# Substitutions in an antibody Fv against a colicin-like immunity protein

The target is the self-protective colicin-like immunity protein from Bacteroidota: MNKTIEQLKGLLAEFFKYYKYKDAVNKIKDLKTSGKLSDEVWDKIKNLINDRDLPKGQALNLVAFDANLPLDEDTEDEAYKWLDLFISNIESNEIIEY

The starting Fv, numbered sequentially along each chain, is: VH: QVQLQESGPGLVKPSQTLSLSCTVSGGPFNNNDILWSWIRQYPGKGLEWIGYINADGSTEYNPSLKSRITISQHTSENQFSLKLNSVTVADTAVYYCARQRSLKNIPDAFHIWGQGTMVTVSS VL: QSVLTQPPSASGSPGQSVTISCTGTSSNIGLFNFVSWYQHHPGKAPKLIISEVSIRPSGVPDRFSGSKSGNTASLTVSGLQAEDEAEYYCSSLASITNMVFGGGTKLTVL

Folding the sequences together gives this model.
């Protein structure tokens, strides 16, 4: 669990430090589809978010500080909605704008 | 087949600038999926990544060396270069150039290496 | 920057198998599949032998194999031959823009 949380922190912090939302998501999608993102770790990250298993306050910290994005409301519910969308966008077959 | 060859002086005095070039032959130089990289090996020690240059001219450098490094490309001559300022004896090493693969500017493996050139920093 | 830790030496007799480890962090080796391995004979150019943890480039014998478990990548050399005596380096991302090498392992064939 703590290892998976550190992996999620690293994923968000590394990409959102340098890239805007669409570019960051596109790069992570490319890693996933090329096999360069660990499928096992990705599944653990998805389960962590889907099951709402982050320690209290951690979802908000991940979004506000590691993804460095202000939320409309600083609540755990809004943070989990953001994380849900992040997971959904990486897994979708949507056409990504350049 | 693609080949890389380093060139430059084998001896450089302390406080001077080390200048090396790498000539690429047998394949395309301009490719967005390729990074042109420099790596060095200290005598009797391991490999150290120095930096790379992308086809668009953007560079990334090892943070420990960043203040002293310039990597440039000379596309019309199928060459890229390394300048390392203010050298000391600690910069004595074999210097390699390499063709590195890129996935959307994320660096990957070093697929093709030059033979290396020994640079000694000494008075 | 991240450090990749390798044993400084390894050895085996002809025909045996040797495994060389490369330990990083959960945020690099654990999360991503960017581990590559290089064989380096002194006086020659380094040669890529494994990319993406386990992929052998064309021309690399199948007695070289790669894997990872958790934060540790492994290179296994089976059926050791005299020419396998060399230095072996792992490499991976230090960050999404930077690379790092392990300290290297000198493999001796006894």
């Amino acid at each position: 669990m703590n290892k998976t949380i550190e992996q999620l922190k690293g994923l968000l912090a590394e990409f959102f430090k340098y890239y805007k939302y669409k570019d960051a998501v596109n790069k992570i999608k490319d890693l996933k589809t090329s096999g360069k993102l660990s499928d096992e770790v990705w599944d653990k990250i998805k389960n962590l978010i889907n099951d709402r298993d982050l320690p209290k306050g951690q979802a908000l910290n991940l979004v506000a500080f590691d993804a460095n994005l202000p939320l409309d409301e600083d609540t755990e519910d809004e943070a989990y909605k953001w994380l849900d969308l992040f997971i959904s966008n990486i897994e979708s077959n949507e056409i990504i704008e350049y | 087949q693609v080949q890389l060859q380093e060139s430059g002086p084998g001896l450089v005095k302390p406080s001077q600038t080390l200048s090396l070039s790498c000539t690429v032959s047998g394949g395309p130089f301009n490719n967005n999926d390729i990074l042109w990289s420099w790596i060095r090996q200290y005598p009797g020690k391991g490999l150290e990544w120095i930096g790379y240059i992308n086809a668009d001219g953007s560079t990334e450098y090892n943070p420990s060396l960043k203040s002293r490094i310039t990597i440039s490309q000379h596309t019309s001559e199928n060459q890229f270069s390394l300048k390392l300022n203010s050298v000391t004896v600690a910069d004595t090493a074999v210097y390699y150039c390499a063709r590195q693969r890129s996935l959307k500017n994320i660096p990957d493996a070093f697929h093709i290496w030059g033979q290396g050139t020994m640079v000694t920093v000494s008075s | 920057q991240s450090v990749l830790t390798q044993p400084p030496s390894a050895s085996g007799s002809p025909g045996q198998s040797v495994t060389i480890s490369c330990t990083g962090t959960s945020s690099n080796i654990g999360l991503f599949n960017f581990v590559s391995w290089y064989q380096h004979h002194p006086g020659k150019a380094p040669k890529l032998i494994i990319s993406e943890v386990s992929i052998r480039p064309s021309g690399v014998p199948d007695r070289f194999s790669g894997s990872k478990s958790g934060n540790t990548a492994s290179l296994t050399v089976s059926g050791l031959q005299a020419e396998d005596e060399a230095e072996y380096y792992c490499s991976s991302l230090a960050s999404i823009t930077n690379m790092v090498f392990g300290g290297g392992t000198k493999l001796t064939v006894l």

All structures and binding effects described here are computed predictions, not measurements.

Variant 1. What heavy I106N produces is much weaker predicted binding than the starting design offers. The isoleucine, in CDR-H3, rests against target F15 and L31, two hydrophobic helix residues. With asparagine there, the model cannot place the antibody reliably, so the new contacts are unknown. A polar amide is probably a poor partner for a surface that cannot replace its hydrogen bonds to water. The starting design remains the incumbent, the best design so far.

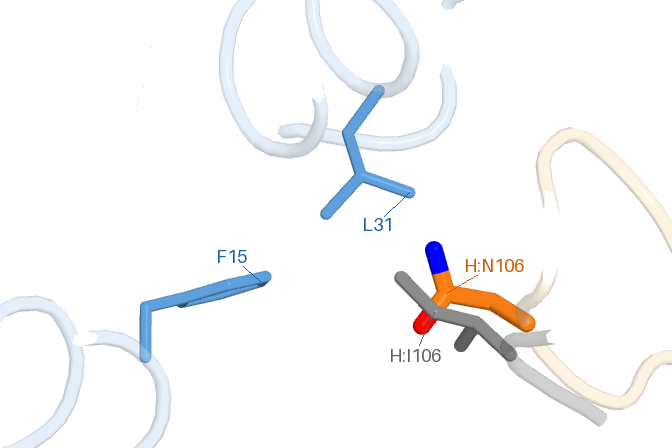
Heavy I106N laid onto the earlier pose, with the old side chain in gray, the new one in orange and target F15 and L31 in blue. In every panel, a dashed line is a polar contact in that particular model; only those that persist from model to model count as bonds in the text.

Variant 2. Owing to light S26R, the modelled complex weakens. The CDR-L1 serine lies against target K3 and Q7, and its backbone hydrogen-bonds to Q7. Arginine makes no lasting contact with the target. Its length, or its positive charge near target K3, may make it hard to accommodate, and serine stays.

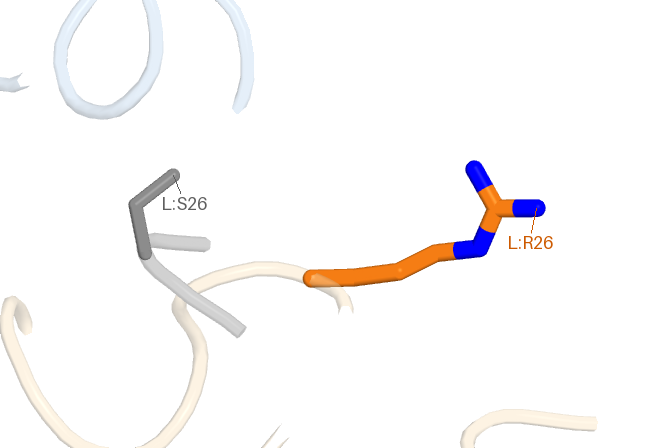
Light S26R, with the old binder laid onto the new pose and no target residue near enough to draw.

Variant 3. Light G30R leaves the binder's predicted hold on the target looser than the incumbent's. This CDR-L1 glycine only grazes target Q7, S38 and V41. Arginine forms a salt bridge with target E40 and leans on V41, but also comes near the positive target K44. Meanwhile, light S26 loses its contact with target K3 and its hydrogen bond to Q7, and light L31 parts from Q7. Repulsion and these losses seem to outweigh the new salt bridge, so glycine stays.

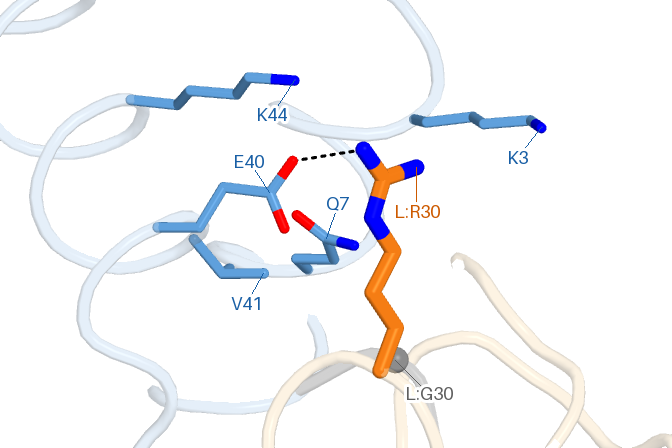
Light G30R with target K3, Q7, E40, V41 and K44.

Variant 4. From what the model says, heavy N105G + light T97I likely enhances binding. In CDR-L3, light T97 has no settled contact, whereas isoleucine reaches target Y18, whose ring suits a nonpolar neighbour. In CDR-H3, heavy N105 merely brushes target K27, and glycine gives up even that. Light E52 also settles against target K36, while light L31 leaves target Q7. The Y18 contact is an appealing explanation, but glycine could also relax its loop, and the two effects cannot be separated. Both substitutions enter the new incumbent.

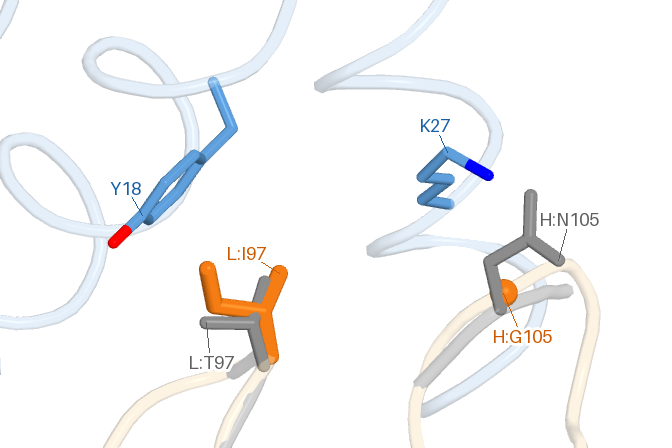
Light T97I + heavy N105G with target Y18 and K27.

Variant 5. What light I96S produces in the model is far weaker binding. This CDR-L3 isoleucine fits against target E14, F15, Y18 and Y19, and its backbone hydrogen-bonds to E14. Serine bonds to the backbone of E14 but lies against only F15 and Y19. Light S95 picks up target E14, yet heavy I106 loses target F15 and light F32 loses target L11. Shrinking one hydrophobic side chain appears to loosen its neighbours too. The incumbent stands.

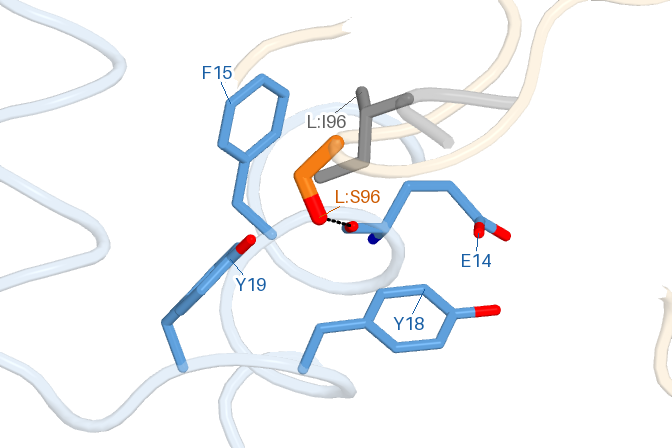
Light I96S with target E14, F15, Y18 and Y19.

Variant 6. Owing to light F32M + N33Q, the complex is predicted to weaken sharply. In CDR-L1, the phenylalanine touches target L11, F15, L31 and L37, of which methionine keeps F15 and L31. Glutamine preserves the backbone pairing with target K36 but loses asparagine's hydrogen bond to the backbone of target G35, plausibly because it is one carbon longer. The backbone bond between light L31 and target S38 also disappears. Either substitution could be responsible, and neither is kept.

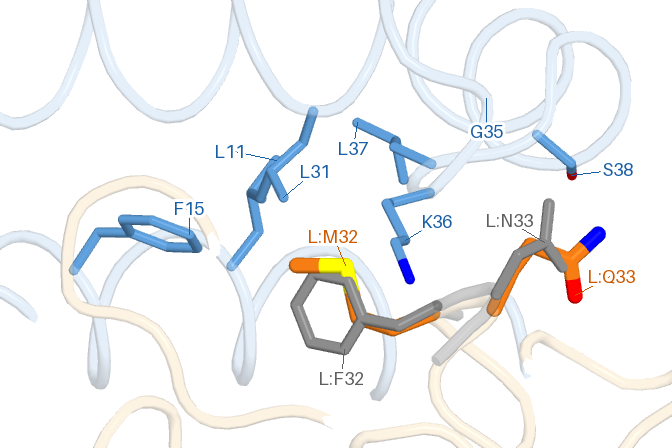
Light F32M + N33Q with target L11, F15, L31 and G35 to S38.

Variant 7. Light L31H leaves the computed hold much looser than the incumbent's. This CDR-L1 leucine nestles among target L11, L37 and V41, while its backbone pairs with that of target S38. The histidine variant yields no trustworthy pose to inspect. The likely difficulty is fitting a flat, polar ring among aliphatic side chains. Leucine is retained.

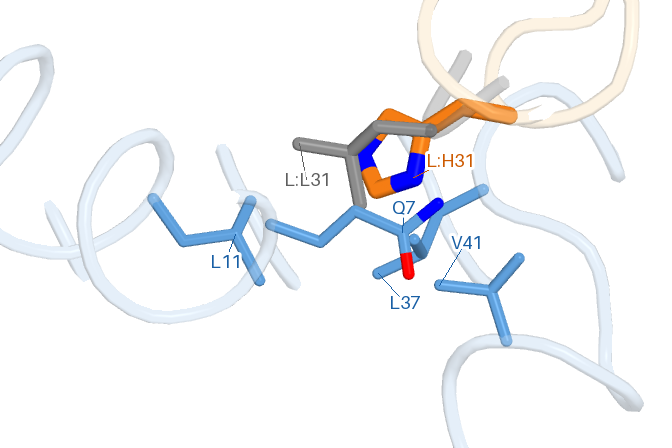
Light L31H with target Q7, L11, L37 and V41.

Variant 8. According to the model, heavy D33F + K104G likely diminishes binding greatly. Heavy position 33, in CDR-H1, makes no persistent contact with either side chain. Heavy K104, in CDR-H3, lies along target D30 and forms a salt bridge with it; glycine loses both interactions and keeps only the backbone hydrogen bond to target K27. That is the visible cost, although an indirect effect of heavy D33F cannot be excluded. The pair is dropped.

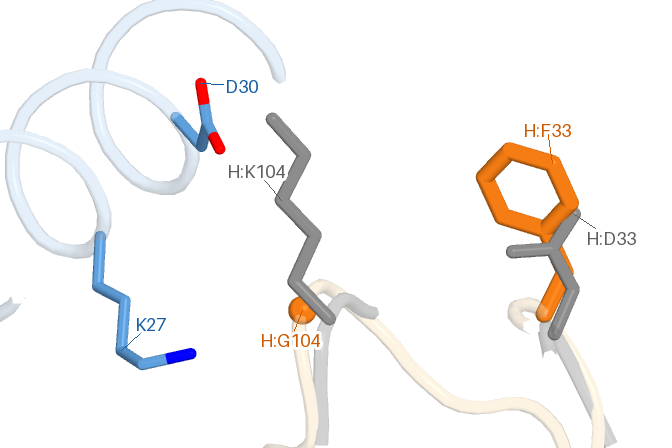
Heavy K104G + D33F with target K27 and D30.

Variant 9. What heavy K104L + light S95T produces is weaker predicted binding. Leucine keeps the backbone bond to target K27 and still lies against target D30, but has no charge for a salt bridge. In CDR-L3, threonine rests on target E14, where serine only skims E14 and Y18. The loss is milder than in variant 8, perhaps because leucine preserves some of lysine's contact, though the accompanying substitutions differ. The incumbent is unchanged.

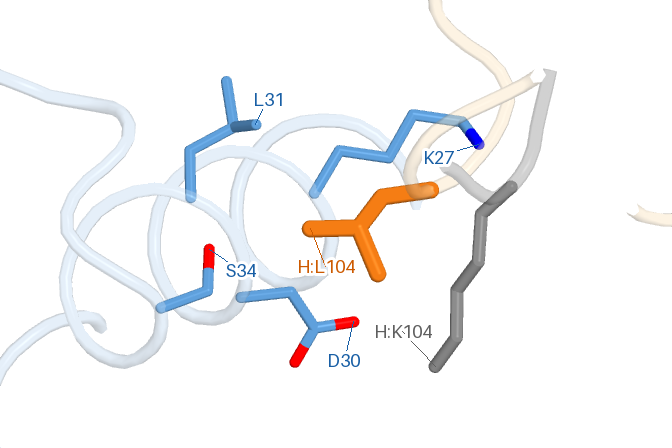
Heavy K104L with target K27, D30, L31 and S34.

Variant 10. Owing to heavy I106Y + light I96P, the modelled complex becomes much weaker. Tyrosine leaves target F15 to lie against K27, D30 and L31, hydrogen-bonding to the K27 backbone. The salt bridge from heavy K104 to target D30 breaks, and light F32 loses target L11. Proline keeps the neighbours of light I96 but lacks a backbone NH, which fits the loss of the hydrogen bond to target E14. Both substitutions have plausible costs, and neither carries forward.

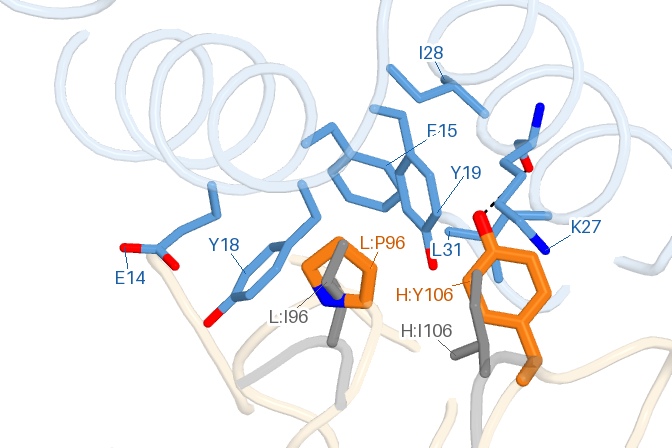
Light I96P + heavy I106Y with target E14, F15, Y18, Y19, K27, I28 and L31.

Variant 11. Heavy L103F leaves the predicted hold tighter than the incumbent's. The CDR-H3 leucine touches target L31 and K36. Phenylalanine keeps both and extends to target D30 and S34, although light E52 no longer sits as snugly against K36. The broader ring probably covers more of this helix end, since even polar residues offer carbon atoms to lean on. As the only substitution, heavy L103F can take the credit, and it joins the incumbent.

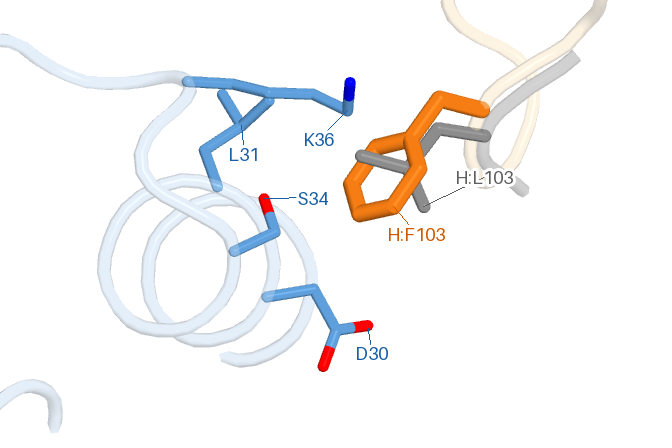
Heavy L103F with target D30, L31, S34 and K36.

Variant 12. From what the model says, light N33Y + I96M likely diminishes binding by a wide margin. Tyrosine adds contact with target S38 but forfeits the hydrogen bond to the target G35 backbone. Methionine keeps target F15 and Y19 and reaches K27, while losing Y18 and all its interactions with E14. The new contacts seem a poor trade for those surrendered, although the blame cannot be divided. Both substitutions are discarded.

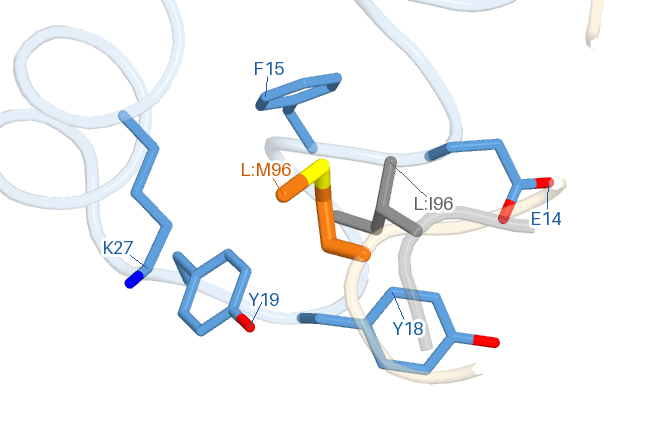
Light I96M with target E14, F15, Y18, Y19 and K27.

Variant 13. What light N33D + I97M produces is far weaker computed binding. Aspartate resembles asparagine in shape but lacks its hydrogen-bond donor, and the bond to the target G35 backbone vanishes. Nearby, light S26 loses target Q7, whose hydrogen bond passes to light G30, and light L31 loses target L37. Methionine keeps target Y18 and adds Y19. The contacts therefore cast suspicion on light N33D without isolating it. The incumbent stands.

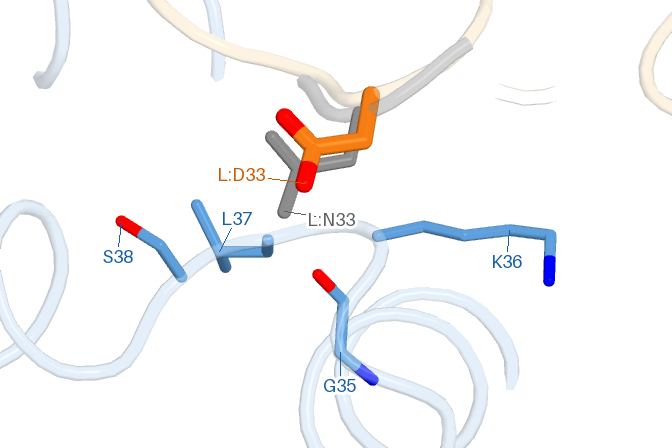
Light N33D with target G35, K36, L37 and S38.

Variant 14. Owing to light I96F + I97T, the complex is expected to weaken greatly. Phenylalanine touches target E14 and F15 but loses Y18, Y19 and the backbone bond to E14, and heavy I106 parts from F15. Threonine, the original residue at light 97, still reaches target Y18 here. This suggests that light 96 needs a particular shape as well as hydrophobicity, though the reversion may contribute. Neither is kept.

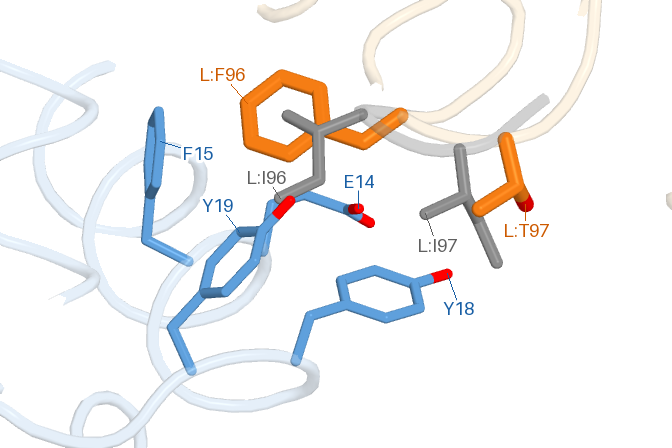
Light I96F + I97T with target E14, F15, Y18 and Y19.

Variant 15. Light S26V + F32L leaves the modelled hold tighter than the incumbent's. Valine lies against target E6 and Q7 instead of K3 and Q7, and light G30 takes over the backbone hydrogen bond to Q7. Leucine keeps target F15, L31 and L37 but not L11. Light L31 also loses target L37 and its backbone bond to S38. These changes are mostly losses and do not explain the gain. Both substitutions pass into the incumbent, with neither credited alone.

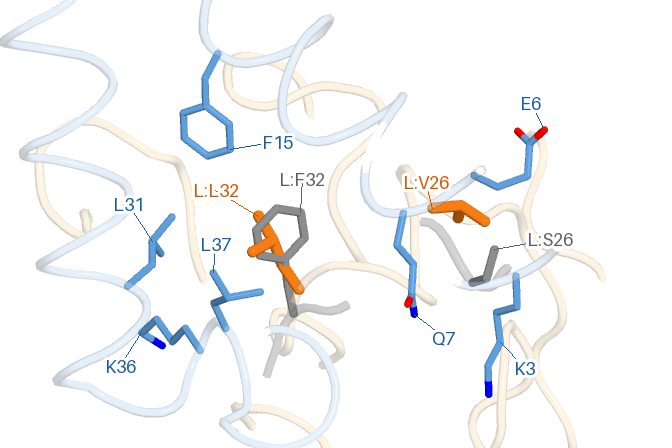
Light F32L + S26V with target K3, E6, Q7, F15, L31, K36 and L37.

Variant 16. By the model's account, heavy F103Y + light I96Y likely diminishes binding severely. The heavy-chain tyrosine keeps target D30 and S34 but loses L31 and K36, perhaps because its hydroxyl shifts the ring. The light-chain tyrosine loses target Y18 and the backbone bond to E14. Light I97 also leaves Y18, and heavy I106 leaves target F15, as it does with the aromatic residue at light 96 in variant 14. Crowding is a reasonable guess, and the pair is dropped.

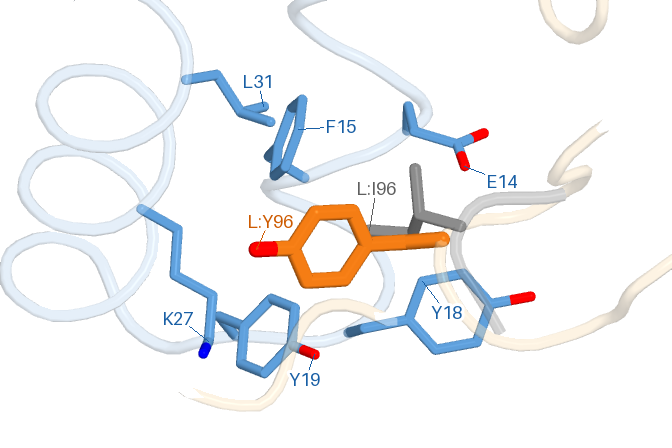
Light I96Y with target E14, F15, Y18, Y19, K27 and L31.

Variant 17. What light I96N produces is much weaker predicted binding. Asparagine keeps the backbone hydrogen bond to target E14 and adds a side-chain bond to that residue's backbone. It still touches target F15 and Y19, but no longer fits closely against E14 or Y18. As with serine, polar bonding apparently cannot replace isoleucine's nonpolar bulk, so isoleucine stays.

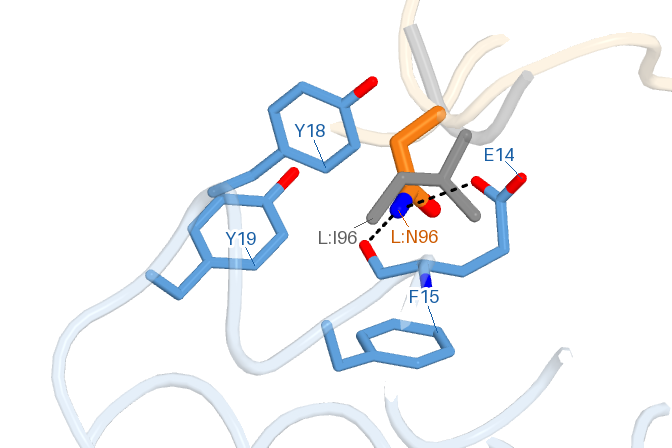
Light I96N with target E14, F15, Y18 and Y19.

Variant 18. Owing to light I97Y, the modelled complex weakens sharply. Tyrosine trades isoleucine's contact with target Y18 for a hydrogen bond to Y19. Next door, light I96 loses its close fit against target E14 and Y19, and heavy I106 shifts from target F15 to K27. The large ring seems to disturb its hydrophobic neighbours, and it is not retained.

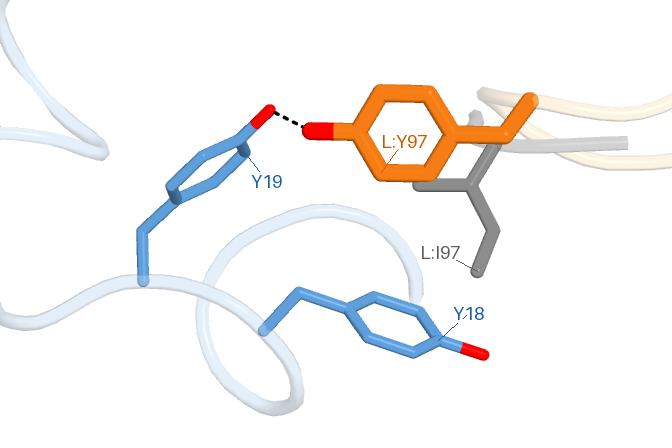
Light I97Y with target Y18 and Y19.

The best design overall is variant 15, carrying heavy L103F + N105G and light S26V + F32L + T97I. Its interface is modelled with confidence, and it is predicted to bind far better than the starting design.

Its sequence is: VH: QVQLQESGPGLVKPSQTLSLSCTVSGGPFNNNDILWSWIRQYPGKGLEWIGYINADGSTEYNPSLKSRITISQHTSENQFSLKLNSVTVADTAVYYCARQRSFKGIPDAFHIWGQGTMVTVSS VL: QSVLTQPPSASGSPGQSVTISCTGTVSNIGLLNFVSWYQHHPGKAPKLIISEVSIRPSGVPDRFSGSKSGNTASLTVSGLQAEDEAEYYCSSLASIINMVFGGGTKLTVL

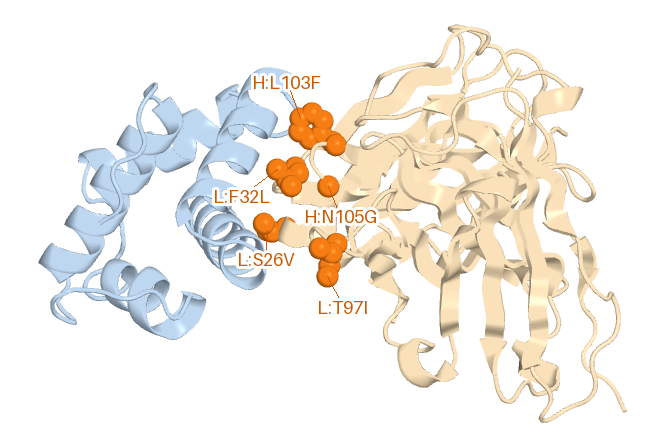
The whole final complex, with the target in pale blue, the binder in pale orange and side chains that differ from the start as orange spheres.

The predictions favor a binder that covers the target's hydrophobic surface around L11, F15, Y18, Y19, L31 and L37 with branched aliphatic side chains: isoleucine at heavy 106, light 96 and light 97, and leucine at light 31. Light I96 has the most support, since every variant replacing it is predicted to fare much worse. Leucine at light 32 and valine at light 26 are favored as a pair, and the gain with light I97 comes together with glycine at heavy 105. At heavy 103, phenylalanine helps on its own, spanning target D30, L31, S34 and K36.

Around this core, the predictions favor asparagine at light 33 for its bond to the target G35 backbone, and lysine at heavy 104 beside target D30. Both are tested only in paired substitutions, and the lysine's salt bridge is absent from the final model. Heavy D108 and light E52 form salt bridges with target K36, and light F34 lies against it, though none of the three is varied. The changes to avoid, by these predictions, are polar residues in the hydrophobic core, aromatic rings at light 96 or 97, arginine at light 26 or 30, and new hydrogen bonds gained at the expense of a close nonpolar fit.